Target, the transcription factor MYB86 from Mesangiospermae: MGHHSCCNKQKVRRGLWSPEEDEKLVKYITAHGHGCWSSVPRQAGLQRCGKSCRLRWINYLRPDLKRGSFSQEEEALIVDLHRVLGNRWAQIAKHLPGRTDNEVKNFWNSTIKKKLISQAVGSLHSGNIPSSAGNW

Starting binder: SEELEEQLRQVKEYARRSKSRAEYYKRRLEEARGAGAPDEELVEHIVKYHRYLLFERSYLEQKAELEAQQ

Predicted complex (target, then binder):
Amino acid sequence: MGHHSCCNKQKVRRGLWSPEEDEKLVKYITAHGHGCWSSVPRQAGLQRCGKSCRLRWINYLRPDLKRGSFSQEEEALIVDLHRVLGNRWAQIAKHLPGRTDNEVKNFWNSTIKKKLISQAVGSLHSGNIPSSAGNW
Amino acid sequence: SEELEEQLRQVKEYARRSKSRAEYYKRRLEEARGAGAPDEELVEHIVKYHRYLLFERSYLEQKAELEAQQ
């Protein structure tokens, strides 16, 4: 007599994750964390088992998290959020799963601020007007 | 194989859909900023834009993995 696994539930999907499924998963984890993976499918409104949710998150959707190291995706998000929120580090950090407001603040001060000052000086010297929301 | 080709078709469509949605939210952000929208609306568009960029990257990674199986 086998134990019921999360993958044996009726109407559990197999195959590639769609953007709609990915959004449900990321939206849920960003707002609540994942806690026990077995509860994630129901709480996120997904027809996937908990193991599938975990593997999707860890292998493809989770930021490449080393403590003290931010990914390029995280950096780009922080830059764009900071343009709107300023130094509201707690408000920024709530959109970065696994990051604290102090980690975001420290990364900004030690790394991002220098990059942005260098880019702004270069832009002013060339006379360019920023052309996109994701680029200044 | 036929299954591999169907998976490649799906992952390419998912990448395209994700890119199209990212572009949509980038335009929504630009429009909202020009209209003086409240911070909460701007933040929502920023988060969606970056979310769909992440999804596009994931599908392109999966596409490369599937292509390596050919």

The binder was a 70-residue minibinder with two helices. The first met the target around Leu16 to Glu20. The second ran from a nonpolar patch at target Leu81, Val84 and Leu85, past the acidic Asp80, Glu73, Glu23 and Asp22, to Arg56 and Tyr60. All structures and binding effects described here were computed, and none was measured.

Step 1 put lysine in place of Ser18, tyrosine in place of Arg33, glutamate in place of Asp39 and phenylalanine in place of Glu65, and recognition of the target was predicted to deteriorate sharply. Glu39 kept the salt bridge to target Arg88, and Tyr33 removed a positive charge near target Arg83. However, Phe65 lost the hydrogen bond and packing with target Tyr60, Lys18 found no partner, and both salt bridges to target Glu20 disappeared. The starting binder remained the current lead.

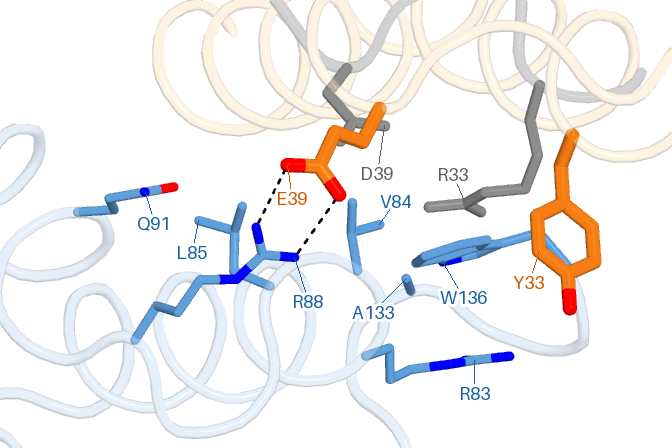
Asp39 to glutamate and Arg33 to tyrosine near target Arg83, Val84, Arg88 and Trp136, with old side chains gray, new ones orange and target residues blue. Each close-up shows one of several predicted models, with close polar atoms joined by dashes; the text goes by what most predictions agree on, which may be fewer bonds.

In step 2, glutamate in place of Asp39 and leucine in place of Phe55 seemed to diminish predicted affinity. Glu39 reproduced the aspartate's contacts. The Phe55 ring had lain against target Asp22, Glu23, Val26 and Leu61, whereas leucine reached only Asp22, so lost packing was the likelier cause.

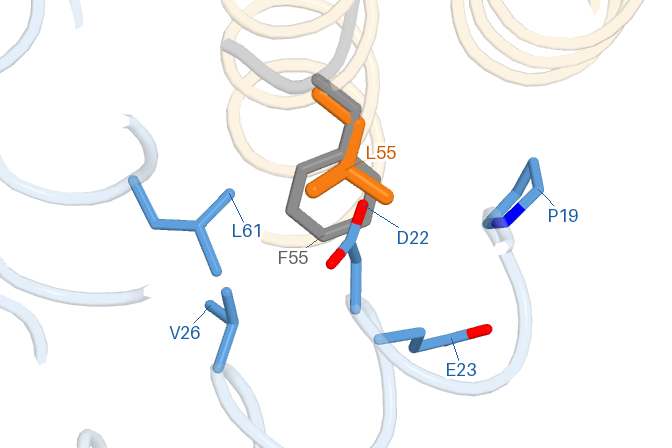
Phe55 to leucine, with target Asp22, Glu23, Val26 and Leu61.

For step 3, the model suggested that glutamine in place of Leu54 and isoleucine in place of Phe55 left affinity much lower. Gln54 traded packing on target Leu61 for a hydrogen bond to its backbone and contact with Val26. Ile55 sat against target Pro19, Asp22 and Glu23, away from Val26 and Leu61. Although binder Tyr14 also left target Trp17, these exchanges did not readily explain so large a drop.

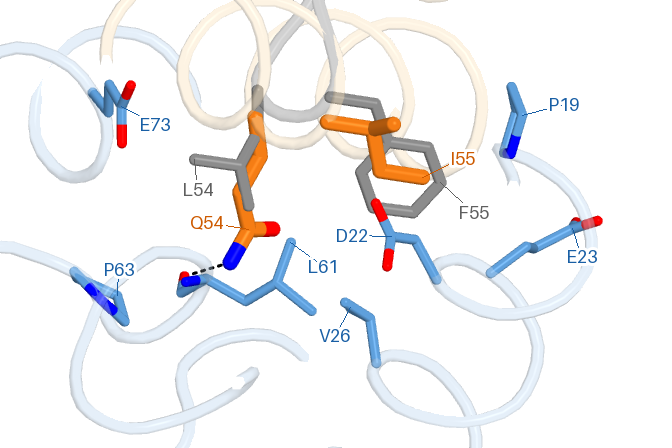
Phe55 to isoleucine and Leu54 to glutamine, with target Pro19, Asp22, Glu23, Val26 and Leu61.

When step 4 introduced leucine in place of Ile46, lysine in place of Arg51, leucine in place of Phe55 and tyrosine in place of Arg57, the modelled complex was far weaker. The binder shifted, and of the four only Leu46 kept its contacts, with target Asp80 and Leu81. The arginines' salt bridges to target Glu23 and Glu73 were gone, which may have loosened the hold on this acidic surface.

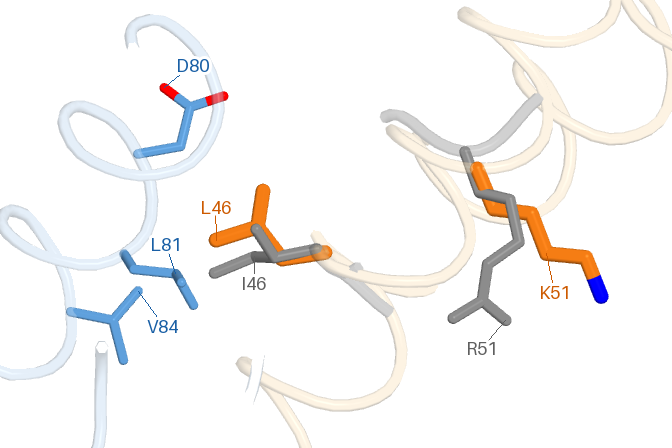
Ile46 to leucine and Arg51 to lysine near target Asp80, Leu81 and Val84, with the old binder laid onto the new pose.

The step 5 variant, with tyrosine in place of Arg33 and tryptophan in place of Ser58, was predicted to perform far worse than the current lead. Ser58 had hydrogen-bonded to target Arg56 and rested against Tyr60. Tryptophan made no lasting contact, suggesting that its bulky ring did not fit there. Tyr33 touched target Val121, outside the main site.

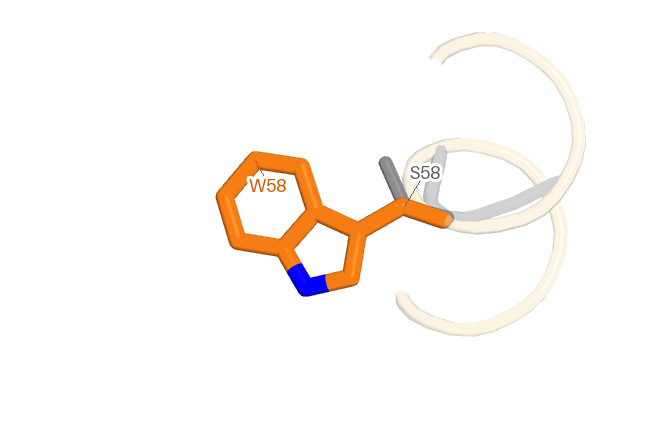
Ser58 to tryptophan, with the old binder laid onto the new pose and no target residue close enough to draw.

Step 6 placed phenylalanine at Gln10, aspartate at Arg21, isoleucine at Leu29 and isoleucine at Leu54, and recognition was expected to deteriorate. Ile54 added contacts with target Pro63 and Glu73, and position 29 stayed off the interface. Phe10, though, only grazed target Leu16, where glutamine had packed. Asp21 gave up the salt bridge to target Glu20, as would be expected between two acids.

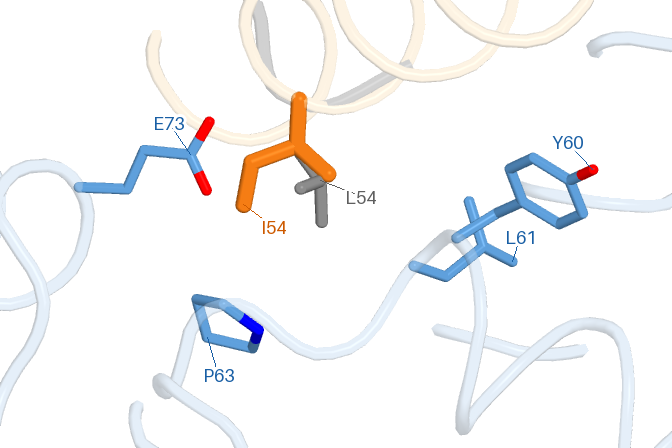
Leu54 to isoleucine, with target Tyr60, Leu61, Pro63 and Glu73.

In step 7, valine in place of Ile46, histidine in place of Val47, tryptophan in place of Leu54 and leucine in place of Gln62 seemed to diminish computed affinity greatly. Val46 kept the same partners, and His47 added a hydrogen bond to target His95. Trp54 left target Leu61 for Pro63, Glu73 and Leu77. Leu62 could not hydrogen-bond to target Arg56 as glutamine had, one plausible cost among several.

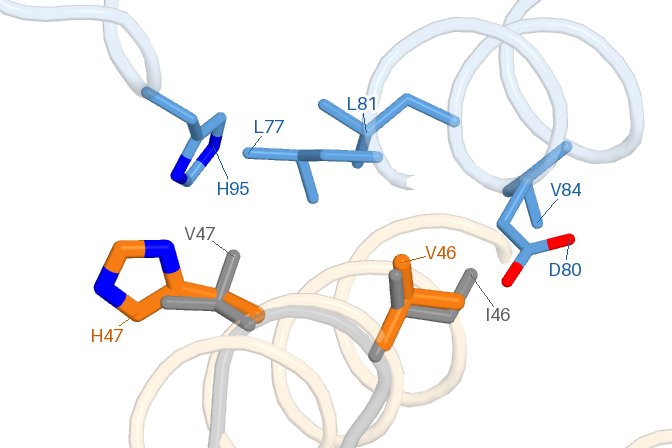
Ile46 to valine and Val47 to histidine, with target Asp80, Leu81 and His95.

For step 8, the model suggested that valine in place of Ile46 and aspartate in place of Ser58 left affinity lower. Val46 still met target Asp80 and Leu81, albeit with a smaller side chain. Asp58 lost serine's hydrogen bond to target Arg56, formed no salt bridge instead, and scarcely reached Tyr60. A carboxylate may have been poorly accommodated at such close quarters.

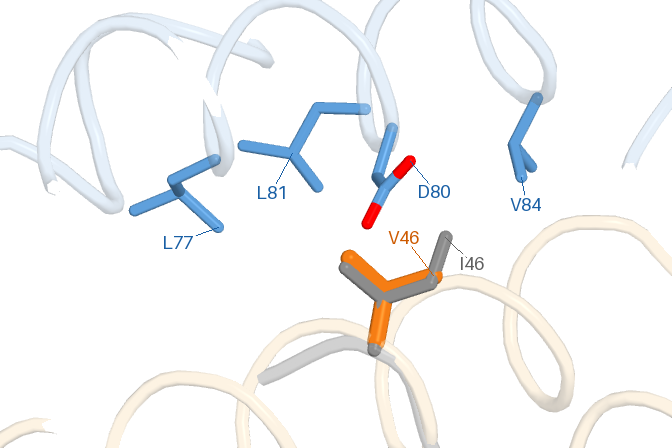
Ile46 to valine, with target Leu77, Asp80, Leu81 and Val84.

When step 9 introduced histidine in place of Leu54, isoleucine in place of Phe55, phenylalanine in place of Tyr59 and glutamate in place of Gln62, the modelled complex was tighter. His54 retained packing on target Leu61 while hydrogen-bonding to its backbone and to Glu73. Glu62 turned a neutral hydrogen bond with target Arg56 into a salt bridge. Phe59 lost tyrosine's hydrogen bonds but lay against target Trp17, Ser18 and Pro19. Ile55 made the same contacts as in step 3, so its effect may have depended on its neighbours. No substitution could be credited alone, and all four entered the current lead.

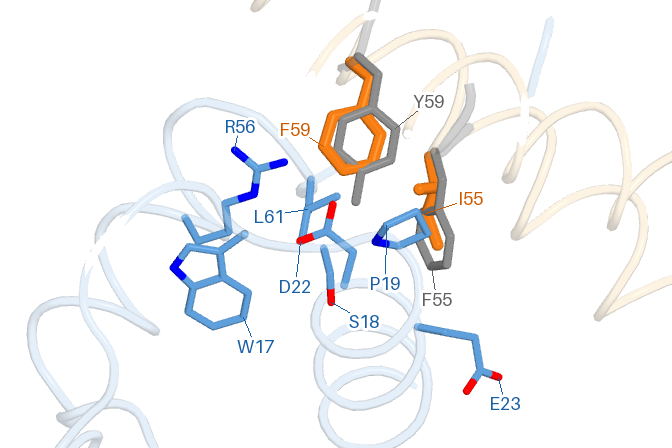
Tyr59 to phenylalanine and Phe55 to isoleucine, with target Trp17, Ser18, Pro19, Asp22 and Glu23.

The step 10 variant, with valine in place of His50 and tyrosine in place of Ile55, was predicted to fall far short of the current lead. His50 had hydrogen-bonded to target Asp80 and packed against Ala76 and Leu77; the smaller, nonpolar valine kept only Leu77. Tyr55 gained a hydrogen bond to target Asp22 but left Glu23, and the first helix lost contacts with target Leu16 and Pro19.

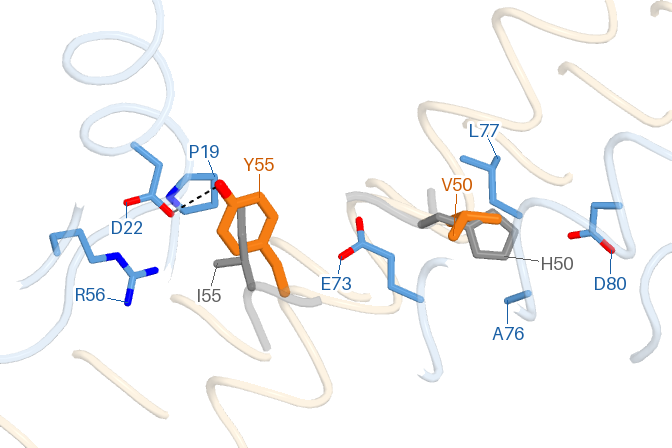
His50 to valine and Ile55 to tyrosine, with target Pro19, Asp22, Ala76, Leu77 and Asp80.

With tyrosine in place of His50 and lysine in place of Ile55 in step 11, recognition was predicted to deteriorate markedly. Tyr50 preserved histidine's contacts, including the hydrogen bond to target Asp80. Lys55 found no stable partner despite the nearby target Asp22 and Glu23, and the binder shifted. Position 55 appeared to need nonpolar packing more than a complementary charge.

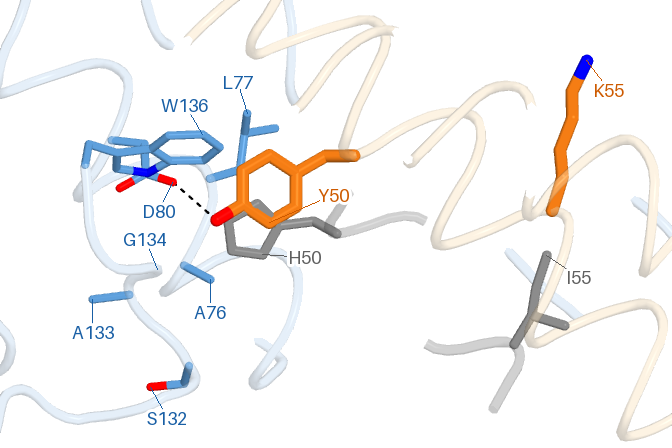
His50 to tyrosine and Ile55 to lysine, with target Ala76, Leu77 and Asp80.

In step 12, isoleucine in place of Arg17, tyrosine in place of Ser58, methionine in place of Phe59 and tyrosine in place of Glu65 seemed to diminish predicted affinity severely. The binder moved, and none of the new residues held the target. The losses included the salt bridge to target Glu20, packing from Trp17 to Pro19, and hydrogen bonds to Tyr60. As in step 5, a large ring at binder position 58 may have obstructed docking.

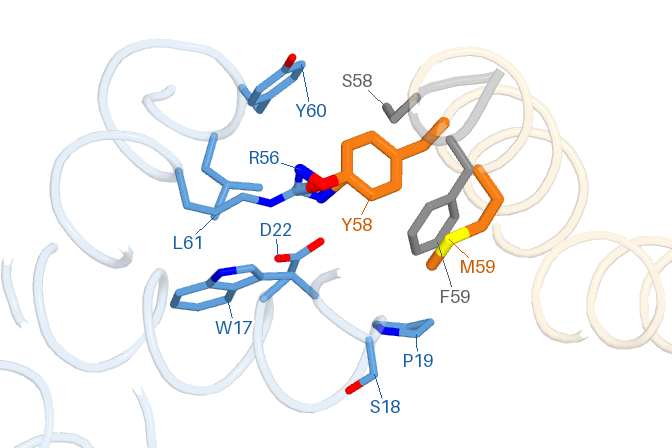
Phe59 to methionine and Ser58 to tyrosine, with target Trp17, Pro19, Arg56 and Tyr60.

For step 13, the model suggested that aspartate in place of both Glu62 and Glu65 left affinity lower. The charges were unchanged, but each side chain was one methylene shorter. The salt bridge to target Arg56 and both residues' contacts with target Tyr60 vanished, implying that reach mattered as well as charge.

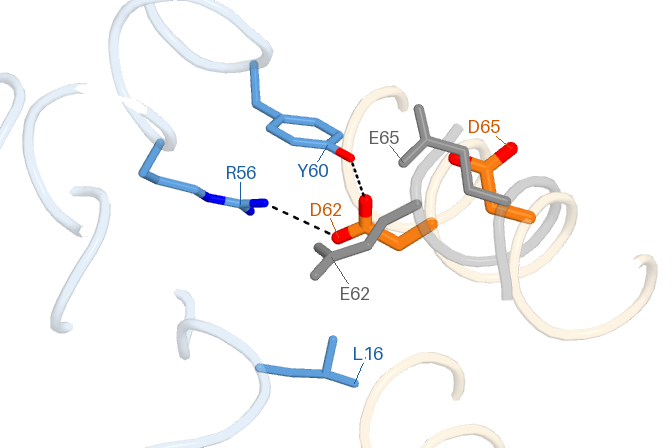
Glu62 and Glu65 to aspartate, with target Leu16, Arg56 and Tyr60.

When step 14 introduced glutamate in place of Arg17 and tryptophan in place of His54, the computed complex was weaker. Glu17 still touched target Pro19 but could not pair with Glu20. Trp54 packed against target Pro63, Glu73 and Leu77, as in step 7, giving up histidine's hydrogen bonds to Leu61 and Glu73. The added bulk apparently did not repay the lost polar contacts.

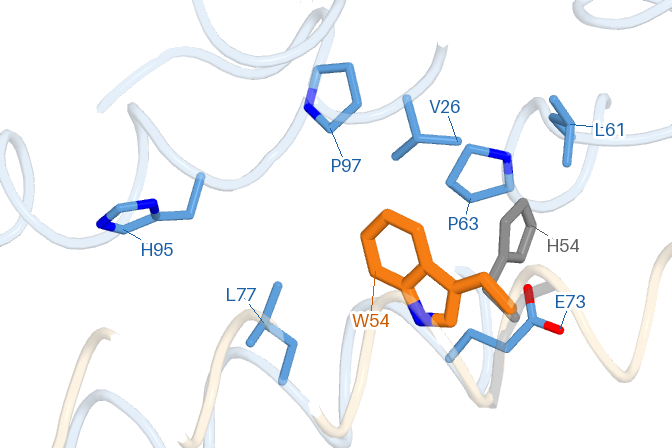
His54 to tryptophan, with target Leu61, Pro63, Glu73 and Leu77.

The step 15 variant, with threonine in place of Val47 and phenylalanine in place of Tyr52, was predicted to perform on par with the current lead. Threonine, similar to valine in shape, still packed against target His95. Phe52 stayed on target Glu23, and the tyrosine hydroxyl it lacked had already lost its hydrogen bond in step 9. Neither substitution was carried forward.

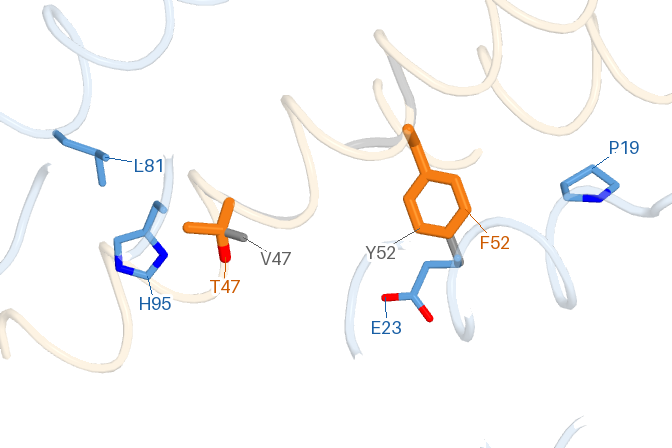
Tyr52 to phenylalanine and Val47 to threonine, with target Glu23 and His95.

With alanine in place of Ser58 and lysine in place of Glu61 in step 16, recognition was predicted to improve. Ala58 gave up a hydrogen bond to the backbone of target Tyr60 but stayed packed against that residue, and alanine generally favors a helix. Glu61 had made no lasting contact, whereas the long lysine lay along target Tyr60 and hydrogen-bonded to the backbone of Asn59. Either could have contributed, and both joined the current lead.

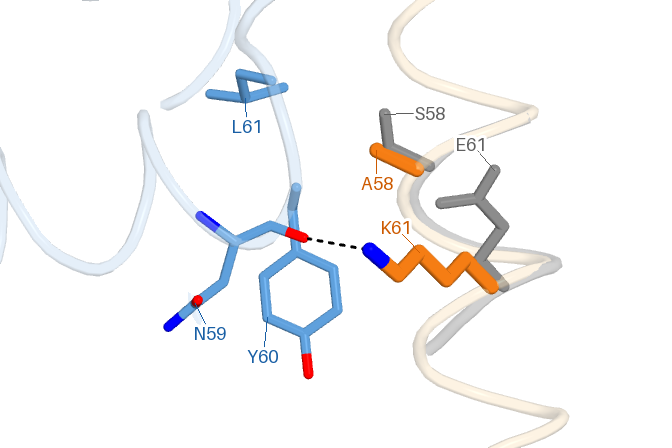
Ser58 to alanine and Glu61 to lysine, with target Asn59, Tyr60 and Leu61.

In step 17, leucine in place of Lys26 and methionine in place of Phe59 seemed to diminish predicted affinity. Binder position 26 was off the interface before and after. Phe59 had covered target Trp17, Ser18, Pro19 and Asp22, and methionine kept none of them, suggesting that a flexible chain could not stand in for the flat ring.

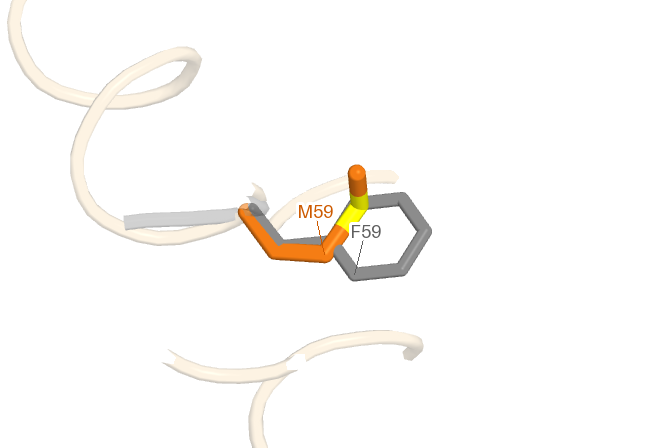
Phe59 to methionine, with the old binder laid onto the new pose and no target residue close enough to draw.

For step 18, the model suggested that valine in place of Arg33 and methionine in place of Ala58 left affinity much lower. The binder adopted a different pose, with Val33 against target Leu124 rather than beside Arg83. Met58 lost the contact with target Tyr60, again consistent with little room at this position.

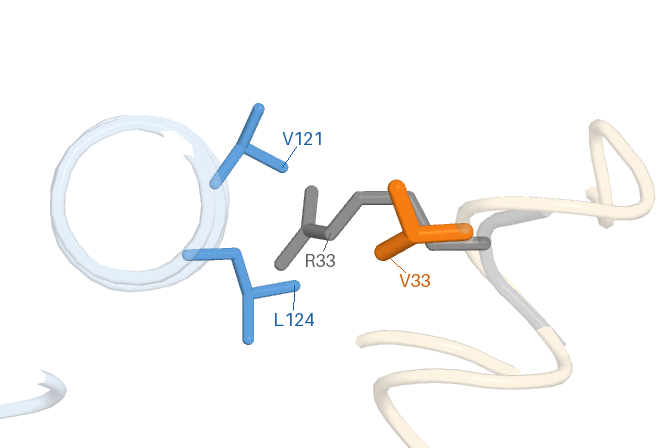
Arg33 to valine near target Val121 and Leu124, with the old binder laid onto the new pose.

The best design was that of step 16, carrying His54, Ile55, Ala58, Phe59, Lys61 and Glu62. It was predicted to bind far better than the starting binder, with a confidently modelled interface.

Final binder: SEELEEQLRQVKEYARRSKSRAEYYKRRLEEARGAGAPDEELVEHIVKYHRYLHIERAFLKEKAELEAQQ

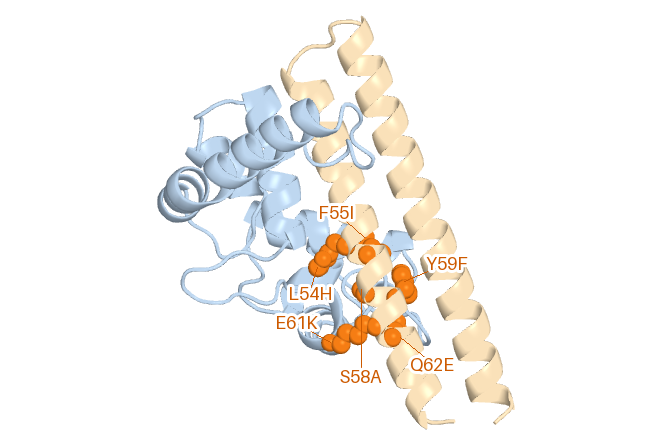
The whole final complex, with the target pale blue, the binder pale orange and side chains that differ from the start as orange spheres.

The predictions favored a binder whose second helix carried most of the interface. At one end, the aliphatic Leu42, Val43 and Ile46 covered the target's Leu81 and Val84 patch. In the middle, His50 and His54 combined packing with hydrogen bonds to target Asp80, Glu73 and the Leu61 backbone, while binder Arg51 and Arg57 paired with target Glu23 and Glu73. Further along, the preferred binder residues were a nonpolar isoleucine at 55 and an aromatic ring at 59 beside target Pro19, a small residue at 58 and lysine at 61 against target Tyr60, and glutamates at 62 and 65 long enough to reach target Arg56 and Tyr60. The first helix added Tyr14 against target Trp17 to Pro19, and Arg17 and Arg21 opposite target Glu20.

The predictions disfavored bulk or an acid at binder position 58, acids at 17 or 21, tryptophan at 54, leucine, tyrosine or lysine at 55, methionine at 59, and shortened acids at 62 and 65. No variant that replaced binder Arg33 was predicted to gain, despite its closeness to target Arg83, whereas conservative changes at 47 and 52 were tolerated. Because every step combined substitutions, these preferences remained inferences about individual positions.